# Shaping an antibody against a UPF0033 domain protein

The surface covered by this antibody consists mainly of two helical stretches and nearby loops, mixing nonpolar side chains with charged ones. It belongs to a UPF0033 domain-containing protein from Pseudomonadota. All structures and binding changes described here are computational predictions, not observations.

Target sequence: MSDNEQDISVIGSSCPVPLIKLSQAVAEMAQGETLTITGDDPIFEVGVRDFCEANGHEILDVKVHAGGRIEIHIKV

Starting antibody Fv: VH: EVQLQQPGPVLVKPGASVRMSCKASGYTFTRYVMNWVKQSHGKSLEWIGIIGPSSGVTKYNQKFKGKATLTVDTSSSTAYMELNSLTSEDSAVYYCTRLKYGYGLSLLADYWGQGTSVTVSS VL: DVVLTQTPLSLPVNIGDQASISCKSTKSLVAEFGVIQIDWYLQKPGQSPQLLIYLVSIRFSGVPDRFSGSGSGTDFTLKISRVEAEDLGVYYCFQNSGERTFGSGTKLEIK

Here is the predicted structure of the unmutated complex.
Amino acid sequence: MSDNEQDISVIGSSCPVPLIKLSQAVAEMAQGETLTITGDDPIFEVGVRDFCEANGHEILDVKVHAGGRIEIHIKV
Amino acid sequence: EVQLQQPGPVLVKPGASVRMSCKASGYTFTRYVMNWVKQSHGKSLEWIGIIGPSSGVTKYNQKFKGKATLTVDTSSSTAYMELNSLTSEDSAVYYCTRLKYGYGLSLLADYWGQGTSVTVSS
Amino acid sequence: DVVLTQTPLSLPVNIGDQASISCKSTKSLVAEFGVIQIDWYLQKPGQSPQLLIYLVSIRFSGVPDRFSGSGSGTDFTLKISRVEAEDLGVYYCFQNSGERTFGSGTKLEIK
């Protein structure tokens, strides 16, 4: 739900920054809440998938945009 | 039994292009970033670039922008690198390797292909 | 640019000797959040490189404990407490501070 969704941008960041920021944000969220995280590093997408699998979070959608931006929508 | 299969040696003429493959097996292709490394004639290693195994998003060493083009075919678990406008300085062994997260969110090149030797000769 | 300079370029040893390889960077290697990404690779003759040490000091799976890594800032060291024949080859340090670079290489060889 876009009105209650957190948005995090890690564009321009490389490992390990994107996953640290994701972990910090998720730590403040209740189960079932959603967030969108956007990055532009190929490692970011794989790292988010690994994080979600390890912690039982669901990836709802992945969008690849012009300029190599990767937008990932997650349910905690 | 992770494997990254790369083709054997190729001989090419200056000014031509070459496209080499890296066929992955023994793991879930979309879980690991593919990484490419150049080794000139038994010398030091140079990072070329990385590519997202599903998104196809790339990040290049600035030295190789315009020289190397990385692509993936996710359905066949295969990564590709094309080198254009070849010169003798491009003669090298080219490795594909996958990147795994380790402790502390570090990135590890844990499995390497055997390398493709490219020789640019007239 | 971050440049990694290894010394020595060639390190002749006898089996059983201790070996020490230096890797020096042109910039202090501190990533965001204080993580230092220095790795060590071994390339045995005729083989692809293989990972030995990552994050300065953590041995990769299956790497014998005779290998150890240490260092901070600009100075990093790989030590082999007792060299075995299977340890011969070229050692490379590697850093990732956003820019990924390899060191110049150190050849470990028998005297």
């Amino acid at each position: 739900m876009s009105d209650n969704e957190q948005d995090i941008s890690v564009i321009g960041s490389s490992c390990p920054v994107p996953l640290i920021k994701l972990s910090q944000a998720v730590a403040e969220m209740a189960q079932g809440e959603t967030l969108t995280i956007t990055g532009d590093d190929p490692i970011f997408e794989v790292g988010v998938r690994d994080f979600c699998e390890a912690n039982g979070h669901e990836i709802l959608d992945v969008k690849v945009h012009a300029g190599g931006r990767i937008e990932i929508h997650i349910k905690v | 039994e992770v494997q990254l299969q790369q083709p054997g040696p190729v001989l090419v003429k200056p000014g031509a292009s070459v496209r080499m493959s890296c066929k992955a097996s023994g793991y879930t292709f979309t879980r690991y970033v593919m990484n490419w490394v150049k080794q000139s004639h038994g010398k030091s290693l140079e990072w070329i670039g990385i590519i997202g195994p599903s998104s196809g998003v790339t990040k290049y060493n600035q030295k190789f922008k315009g020289k190397a083009t990385l692509t993936v075919d996710t359905s066949s678990s295969t990564a590709y690198m094309e080198l254009n406008s070849l010169t003798s300085e491009d003669s090298a062994v080219y490795y594909c390797t996958r990147l795994k997260y380790g402790y502390g969110l570090s990135l590890l090149a844990d499995y390497w292909g055997q390398g493709t030797s490219v020789t640019v000769s007239s | 640019d971050v440049v990694l300079t290894q010394t020595p370029l060639s390190l002749p040893v006898n089996i059983g000797d201790q070996a020490s390889i230096s890797c020096k960077s042109t910039k202090s290697l501190v990533a965001e959040f204080g993580v230092i990404q220095i790795d060590w690779y071994l390339q045995k003759p005729g083989q692809s490189p293989q990972l030995l040490i990552y994050l300065v000091s953590i041995r990769f799976s299956g790497v014998p404990d005779r290998f150890s890594g240490s260092g901070s800032g600009t100075d990093f060291t790989l030590k082999i407490s007792r060299v075995e024949a299977e340890d011969l080859g070229v050692y490379y340090c590697f850093q990732n501070s956003g820019e990924r670079t390899f060191g110049s290489g150190t050849k470990l060889e028998i005297k």

HC and LC mark the antibody's heavy and light chains, each numbered sequentially. Every variant is compared with the reference, the best design so far.

## HC Thr30→Gln

HC Thr30, in CDR-H1, only grazes target Val46 and Arg49. What does a longer polar side chain do here?

Predicted affinity is essentially unchanged. Glutamine remains just as marginal to both residues, and although HC Ser55 picks up target Ile70, the change is not kept.

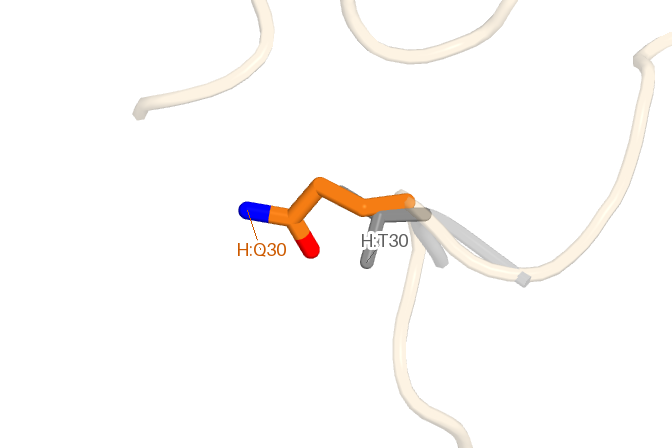
HC Thr30→Gln, with the old side chain gray and the new one orange; target residues, blue in other close-ups, are too distant to appear. Only one of the repeated predictions is pictured each time, with dashes for its possible hydrogen bonds; a bond that most other predictions lack is treated as absent in the text.

## HC Thr30→Lys

Does a positive charge matter at the same position, on the fringe of target Val46 and Arg49?

The model predicts no clear difference. Lysine sits near the like-charged target Arg49, but a flexible side chain at the rim can probably tolerate such a neighbor. Threonine stays.

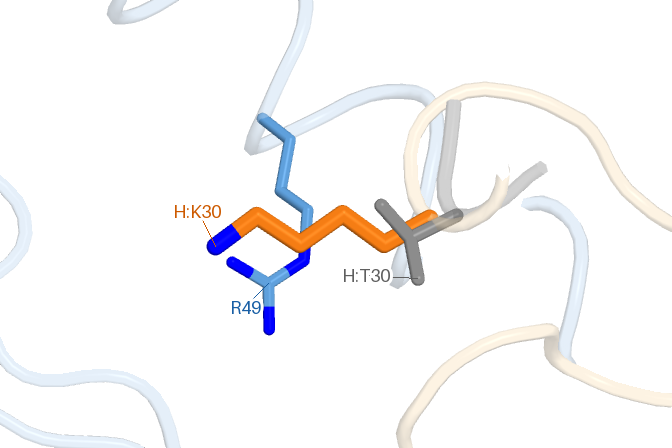
HC Thr30→Lys beside target Arg49.

## HC Val33→Asp and HC Val57→Phe

HC Val33 rests against target Pro42, Ile43 and Val46, and HC Val57, in CDR-H2, against target Pro42, Gly68 and Ile70. What follows if one becomes acidic and the other aromatic?

The result is a large predicted loss, and the variant cannot be placed reliably on the target. Burying a charge among nonpolar groups may be costly, or the ring may be too bulky; the pair does not separate these possibilities.

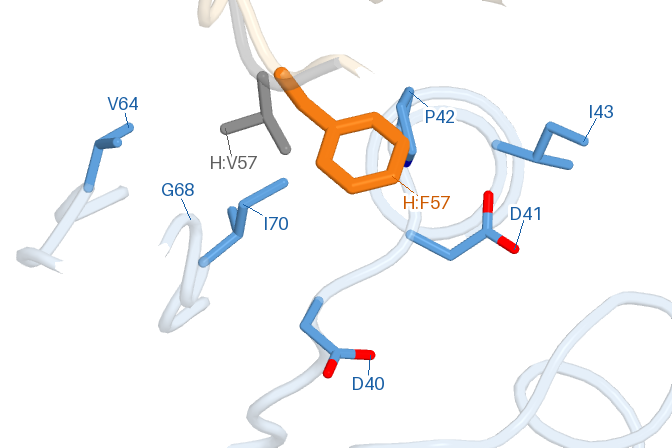
HC Val57→Phe, laid onto the reference pose, near target Pro42, Val64, Gly68 and Ile70.

## HC Ile50→Leu and LC Arg100→Lys

HC Ile50, in CDR-H2, contacts target Pro42 and Ile43, while LC Arg100, in CDR-L3, just reaches that same Ile43. How do two conservative changes fare?

Affinity is expected to stay about level. Both replacements keep their predecessors' contacts, as their similar chemistry would suggest, and neither is carried forward.

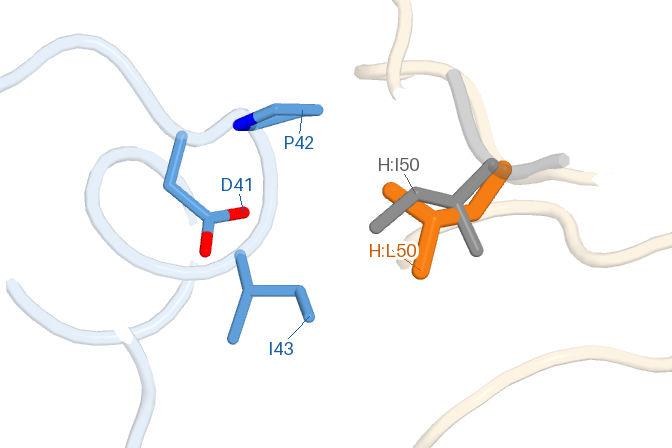
HC Ile50→Leu with target Asp41, Pro42 and Ile43.

## HC Arg31→Gln and HC Ser54→Ile

HC Arg31, in CDR-H1, forms salt bridges with target Asp50 and Glu53. HC Ser54, in CDR-H2, skims target Glu45 and Arg49. What comes of removing the charge and enlarging the serine?

Together the changes are predicted to be neutral, so the reference stands. Glutamine gives up the salt bridges, while isoleucine leans on target Arg49. The new packing may offset the loss, or the bridges may contribute little because water competes for those charges.

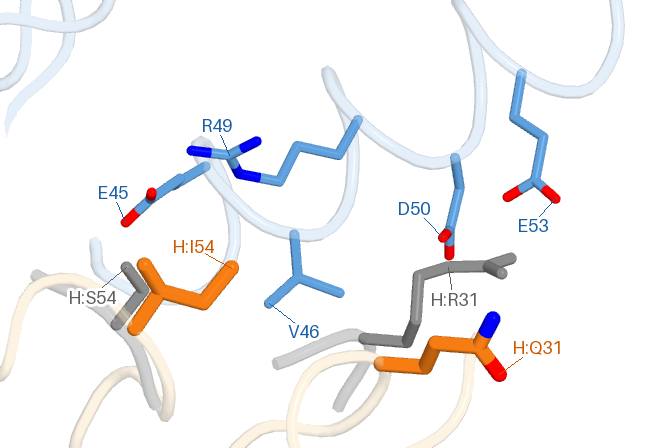
HC Arg31→Gln and HC Ser54→Ile with target Glu45, Arg49, Asp50 and Glu53.

## HC Tyr101→Val

HC Tyr101, in CDR-H3, lies against target Leu19, Ile43 and Gly47 and hydrogen-bonds to the Ile43 backbone. What happens when it shrinks to valine?

Predicted affinity hardly moves, although valine makes no lasting contact with the target. The contacts do not explain this tolerance. Tyrosine stays.

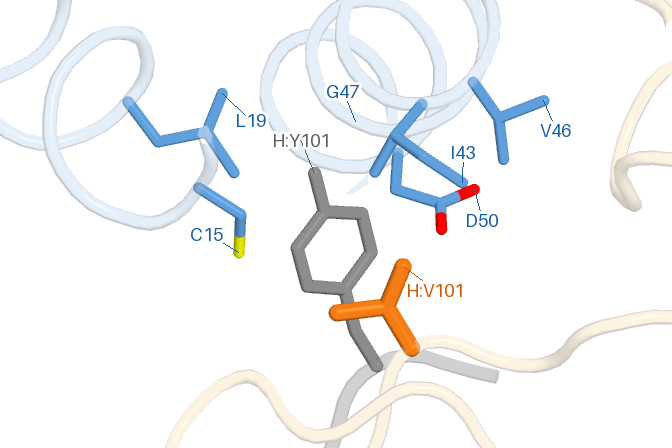
HC Tyr101→Val with target Leu19, Ile43 and Gly47.

## HC Ile51→Tyr

HC Ile51, in CDR-H2, only brushes target Pro42. How does a large aromatic residue behave here?

Neither a gain nor a loss is predicted, and the change is set aside. Tyrosine finds no stable target partner, but its neighbors shift: the hydrogen bond to target Glu45 passes from HC Ser55 to HC Ser54. The rearrangements seem to balance.

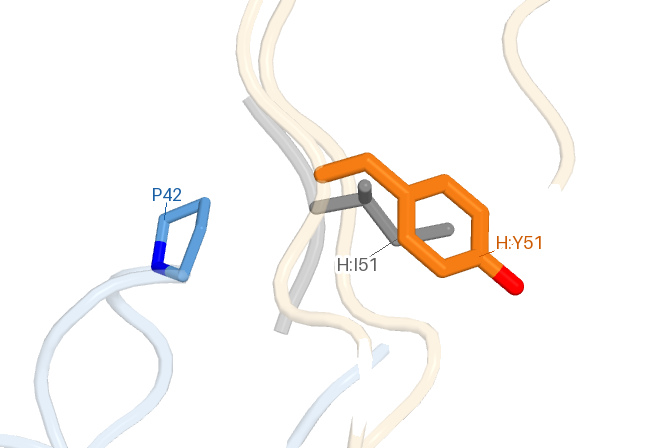
HC Ile51→Tyr near target Pro42.

## HC Val33→Gln and HC Leu105→Val

HC Val33 meets target Pro42, Ile43 and Val46, and HC Leu105, in CDR-H3, meets target Pro16 and Leu19. What if the first turns polar and the second gets shorter?

This variant is expected to reduce affinity sharply, and it has no dependable bound structure. Both large losses so far put a polar group at HC position 33, suggesting a need for nonpolar packing there, though shortening the leucine could also contribute.

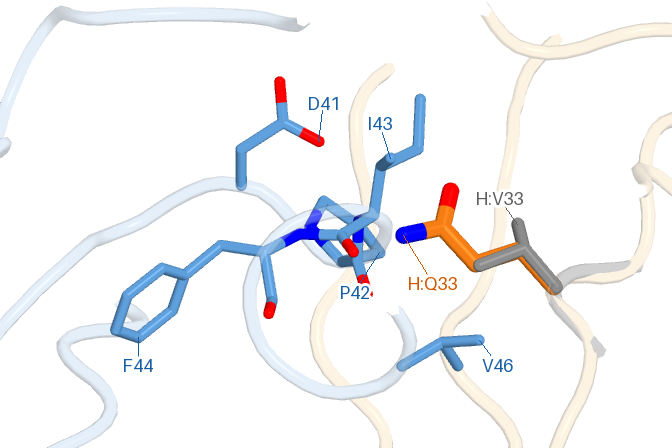
HC Val33→Gln, laid onto the reference pose, with target Pro42, Ile43 and Val46.

## HC Leu107→Arg

HC Leu107, in CDR-H3, sits against target Cys15 and Ile43. How does arginine compare?

It brings a predicted loss. Arginine touches the same residues, but probably pays for carrying a charge into nonpolar surroundings. HC Tyr101 also loses its hydrogen bond to the target backbone, and contacts gained elsewhere apparently do not compensate.

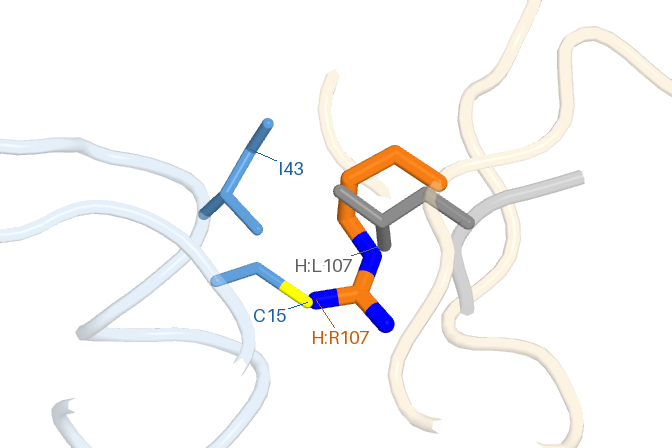
HC Leu107→Arg with target Cys15 and Ile43.

## HC Ser54→Lys and HC Ser55→Arg

HC Ser54 lies just within reach of target Glu45 and Arg49, and HC Ser55 hydrogen-bonds to that glutamate. What do two positive side chains do here?

They are expected to reduce affinity. The modelled placement is too uncertain to give contacts. Crowding or repulsion from target Arg49 is plausible, but neither change can be singled out.

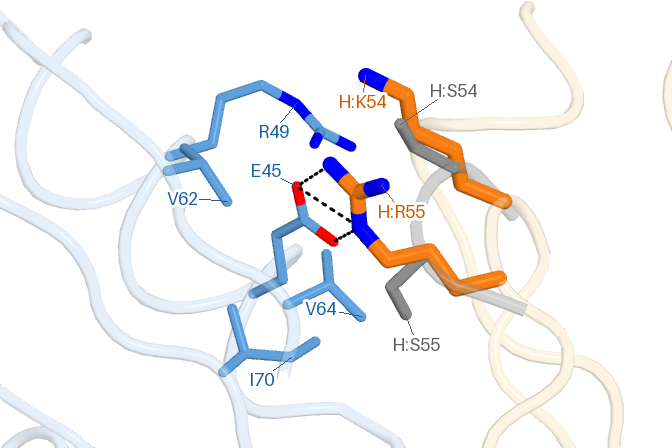
HC Ser54→Lys and HC Ser55→Arg with target Glu45, Arg49, Val64 and Ile70.

## HC Ser55→Thr and HC Tyr101→Arg

HC Ser55 bonds to target Glu45, while HC Tyr101 covers target Leu19, Ile43 and Gly47. What is the effect of adding a methyl group to one and making the other basic?

Predicted affinity holds steady, and the starting design remains the reference. Threonine keeps the hydrogen bond, adds one through the backbone and nestles against target Glu45 and Val64. Arginine trades the tyrosine's contacts for a salt bridge to target Asp50, so gains and losses may cancel.

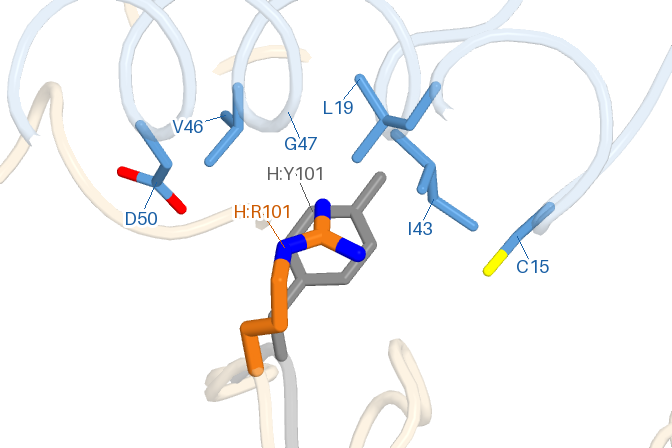
HC Tyr101→Arg with target Leu19, Ile43 and Asp50.

## HC Leu105→Phe and LC Glu32→Pro

HC Leu105 touches target Pro16 and Leu19, and LC Glu32, in CDR-L1, touches target Val17. What happens with a ring at each position?

The pair is expected to enhance affinity and becomes the reference. Phenylalanine keeps the leucine's contacts and extends to target Ile20, Ser23 and Phe51, spanning both helical stretches. Proline stays on target Val17. Nearby, HC Leu99 meets target Ile43, LC Val35 meets target Pro16, and LC Gln37 hydrogen-bonds to the backbone of target Cys15. Fuller packing and the removal of a charge beside a valine could both help.

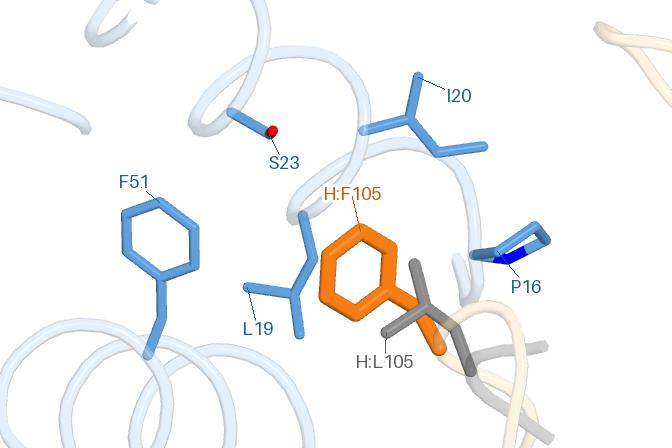
HC Leu105→Phe with target Pro16, Leu19, Ile20, Ser23 and Phe51.

## HC Ser54→Arg and HC Val57→Ile

In the new reference, HC Ser54 grazes target Glu45, and HC Val57 contacts target Pro42, Gly68 and Ile70. How does enlarging both turn out?

A predicted gain makes this variant the reference. Arginine lies along target Glu45 and Arg49, despite sharing the latter's charge, and isoleucine keeps the valine's partners. Closer packing may outweigh what disappears, including the salt bridge from HC Lys59 to target Asp41. The share owed to each change is unknown.

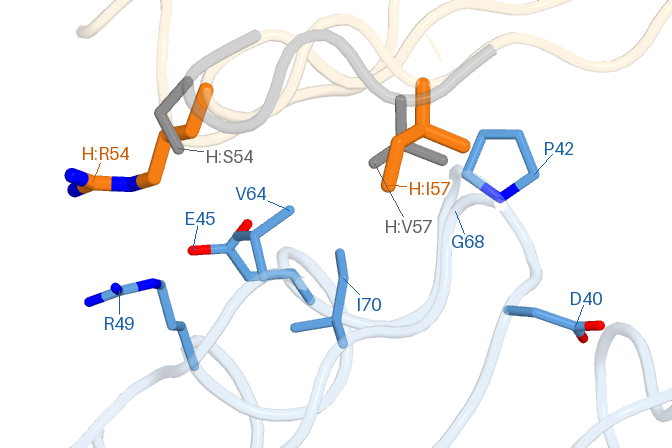
HC Ser54→Arg and HC Val57→Ile with target Pro42, Glu45, Arg49, Gly68 and Ile70.

## HC Tyr101→Val and LC Gln37→Leu

HC Tyr101 now touches target Leu19 and Gly47 and bonds to the target backbone at Ile43, as LC Gln37 does at target Cys15. What if both become aliphatic?

The outcome is a predicted loss. Valine contacts target Ile43 and leucine target Cys15, but neither side chain can hydrogen-bond. Since the valine change alone is neutral in the starting design, suspicion falls on losing the glutamine, although the background differs and the two bonds may back each other up.

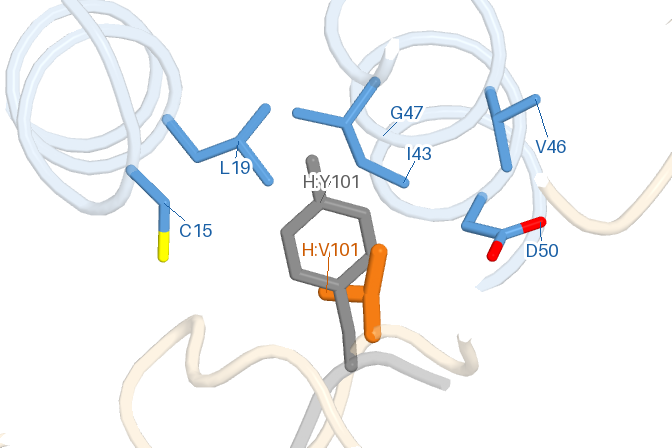
HC Tyr101→Val with target Cys15, Leu19, Ile43 and Gly47.

## HC Gly52→Asp

HC Gly52, in CDR-H2, makes only glancing contact with target Pro42. What does an acidic side chain do in its place?

It is expected to enhance affinity and joins the reference. Aspartate presses against target Pro42, and HC Tyr101 regains its packing against target Ile43, while HC Pro53 leaves target Val46. The new charge lies near the like-charged target Glu45, so the contacts explain the gain only partly. Replacing a flexible glycine may also steady the loop.

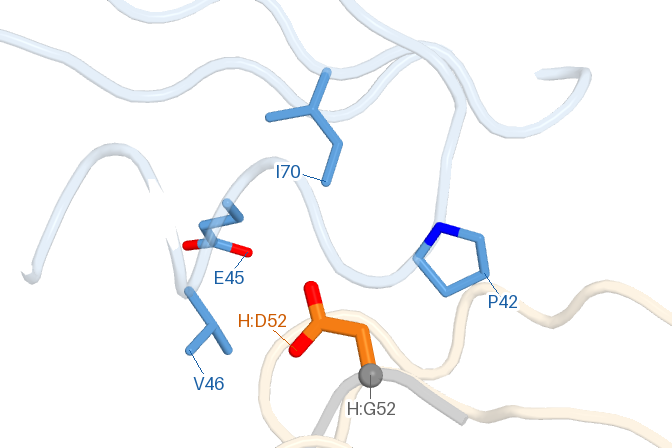
HC Gly52→Asp with target Pro42, Glu45, Val46 and Ile70.

## HC Val33→Pro and LC Asn96→Ala

HC Val33 now rests on target Ile43 and Val46, whereas LC Asn96, in CDR-L3, has no consistent target partner. How do proline and alanine fare?

They give a predicted loss and are not kept. Proline retains only target Val46, and alanine remains unengaged. HC Ile50 and HC Asp52 let go of target Pro42, and HC Arg31 loses its bridge to target Glu53. This suggests that HC position 33 needs a suitable shape as well as nonpolar character, though an indirect effect of the alanine is possible.

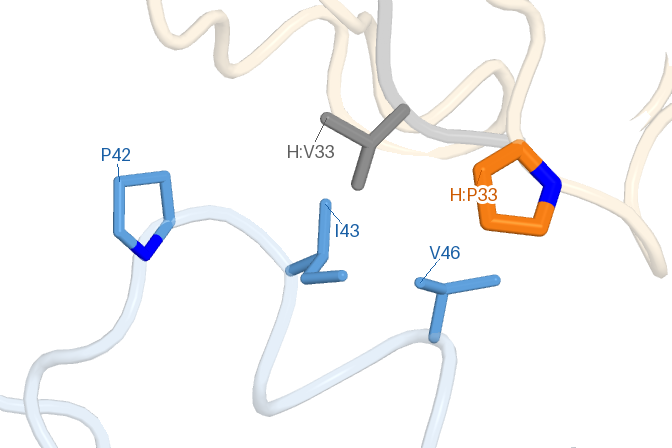
HC Val33→Pro with target Pro42, Ile43 and Val46.

## The resulting design

The best design carries HC Gly52→Asp, HC Ser54→Arg, HC Val57→Ile, HC Leu105→Phe and LC Glu32→Pro. It shows a large predicted gain over the start, with a confidently modelled interface.

Final sequence: VH: EVQLQQPGPVLVKPGASVRMSCKASGYTFTRYVMNWVKQSHGKSLEWIGIIDPRSGITKYNQKFKGKATLTVDTSSSTAYMELNSLTSEDSAVYYCTRLKYGYGFSLLADYWGQGTSVTVSS VL: DVVLTQTPLSLPVNIGDQASISCKSTKSLVAPFGVIQIDWYLQKPGQSPQLLIYLVSIRFSGVPDRFSGSGSGTDFTLKISRVEAEDLGVYYCFQNSGERTFGSGTKLEIK

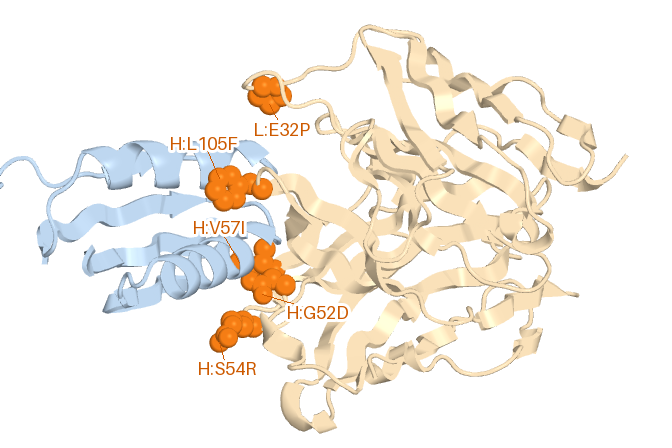
The whole final complex, with the target pale blue, the antibody pale orange and the changed side chains as orange spheres.

## What this target wants from a binder

The predictions favor nonpolar cover over two neighboring patches. Around target Pro16, Val17, Leu19 and Ile20, they favor an aromatic HC Phe105 reaching target Phe51, together with LC Pro32, LC Phe33 and LC Val35. Around target Pro42, Ile43, Val46 and Ile70, they favor aliphatic side chains: HC Val33, HC Ile50, HC Ile57 and HC Leu107.

Polar residues complete the modelled fit. HC Tyr101 and LC Gln37 hydrogen-bond to the target backbone, while HC Asp52 and HC Arg54 add packing despite nearby like charges. HC Arg31 pairs with target Asp50 and Glu53 but appears replaceable, so charge matching alone is a poor guide.

The predictions argue against a positive charge at HC position 107. On the weaker evidence of paired changes, they also discourage polar residues or proline at HC position 33, basic residues at both HC positions 54 and 55, and giving up both backbone hydrogen bonds at once.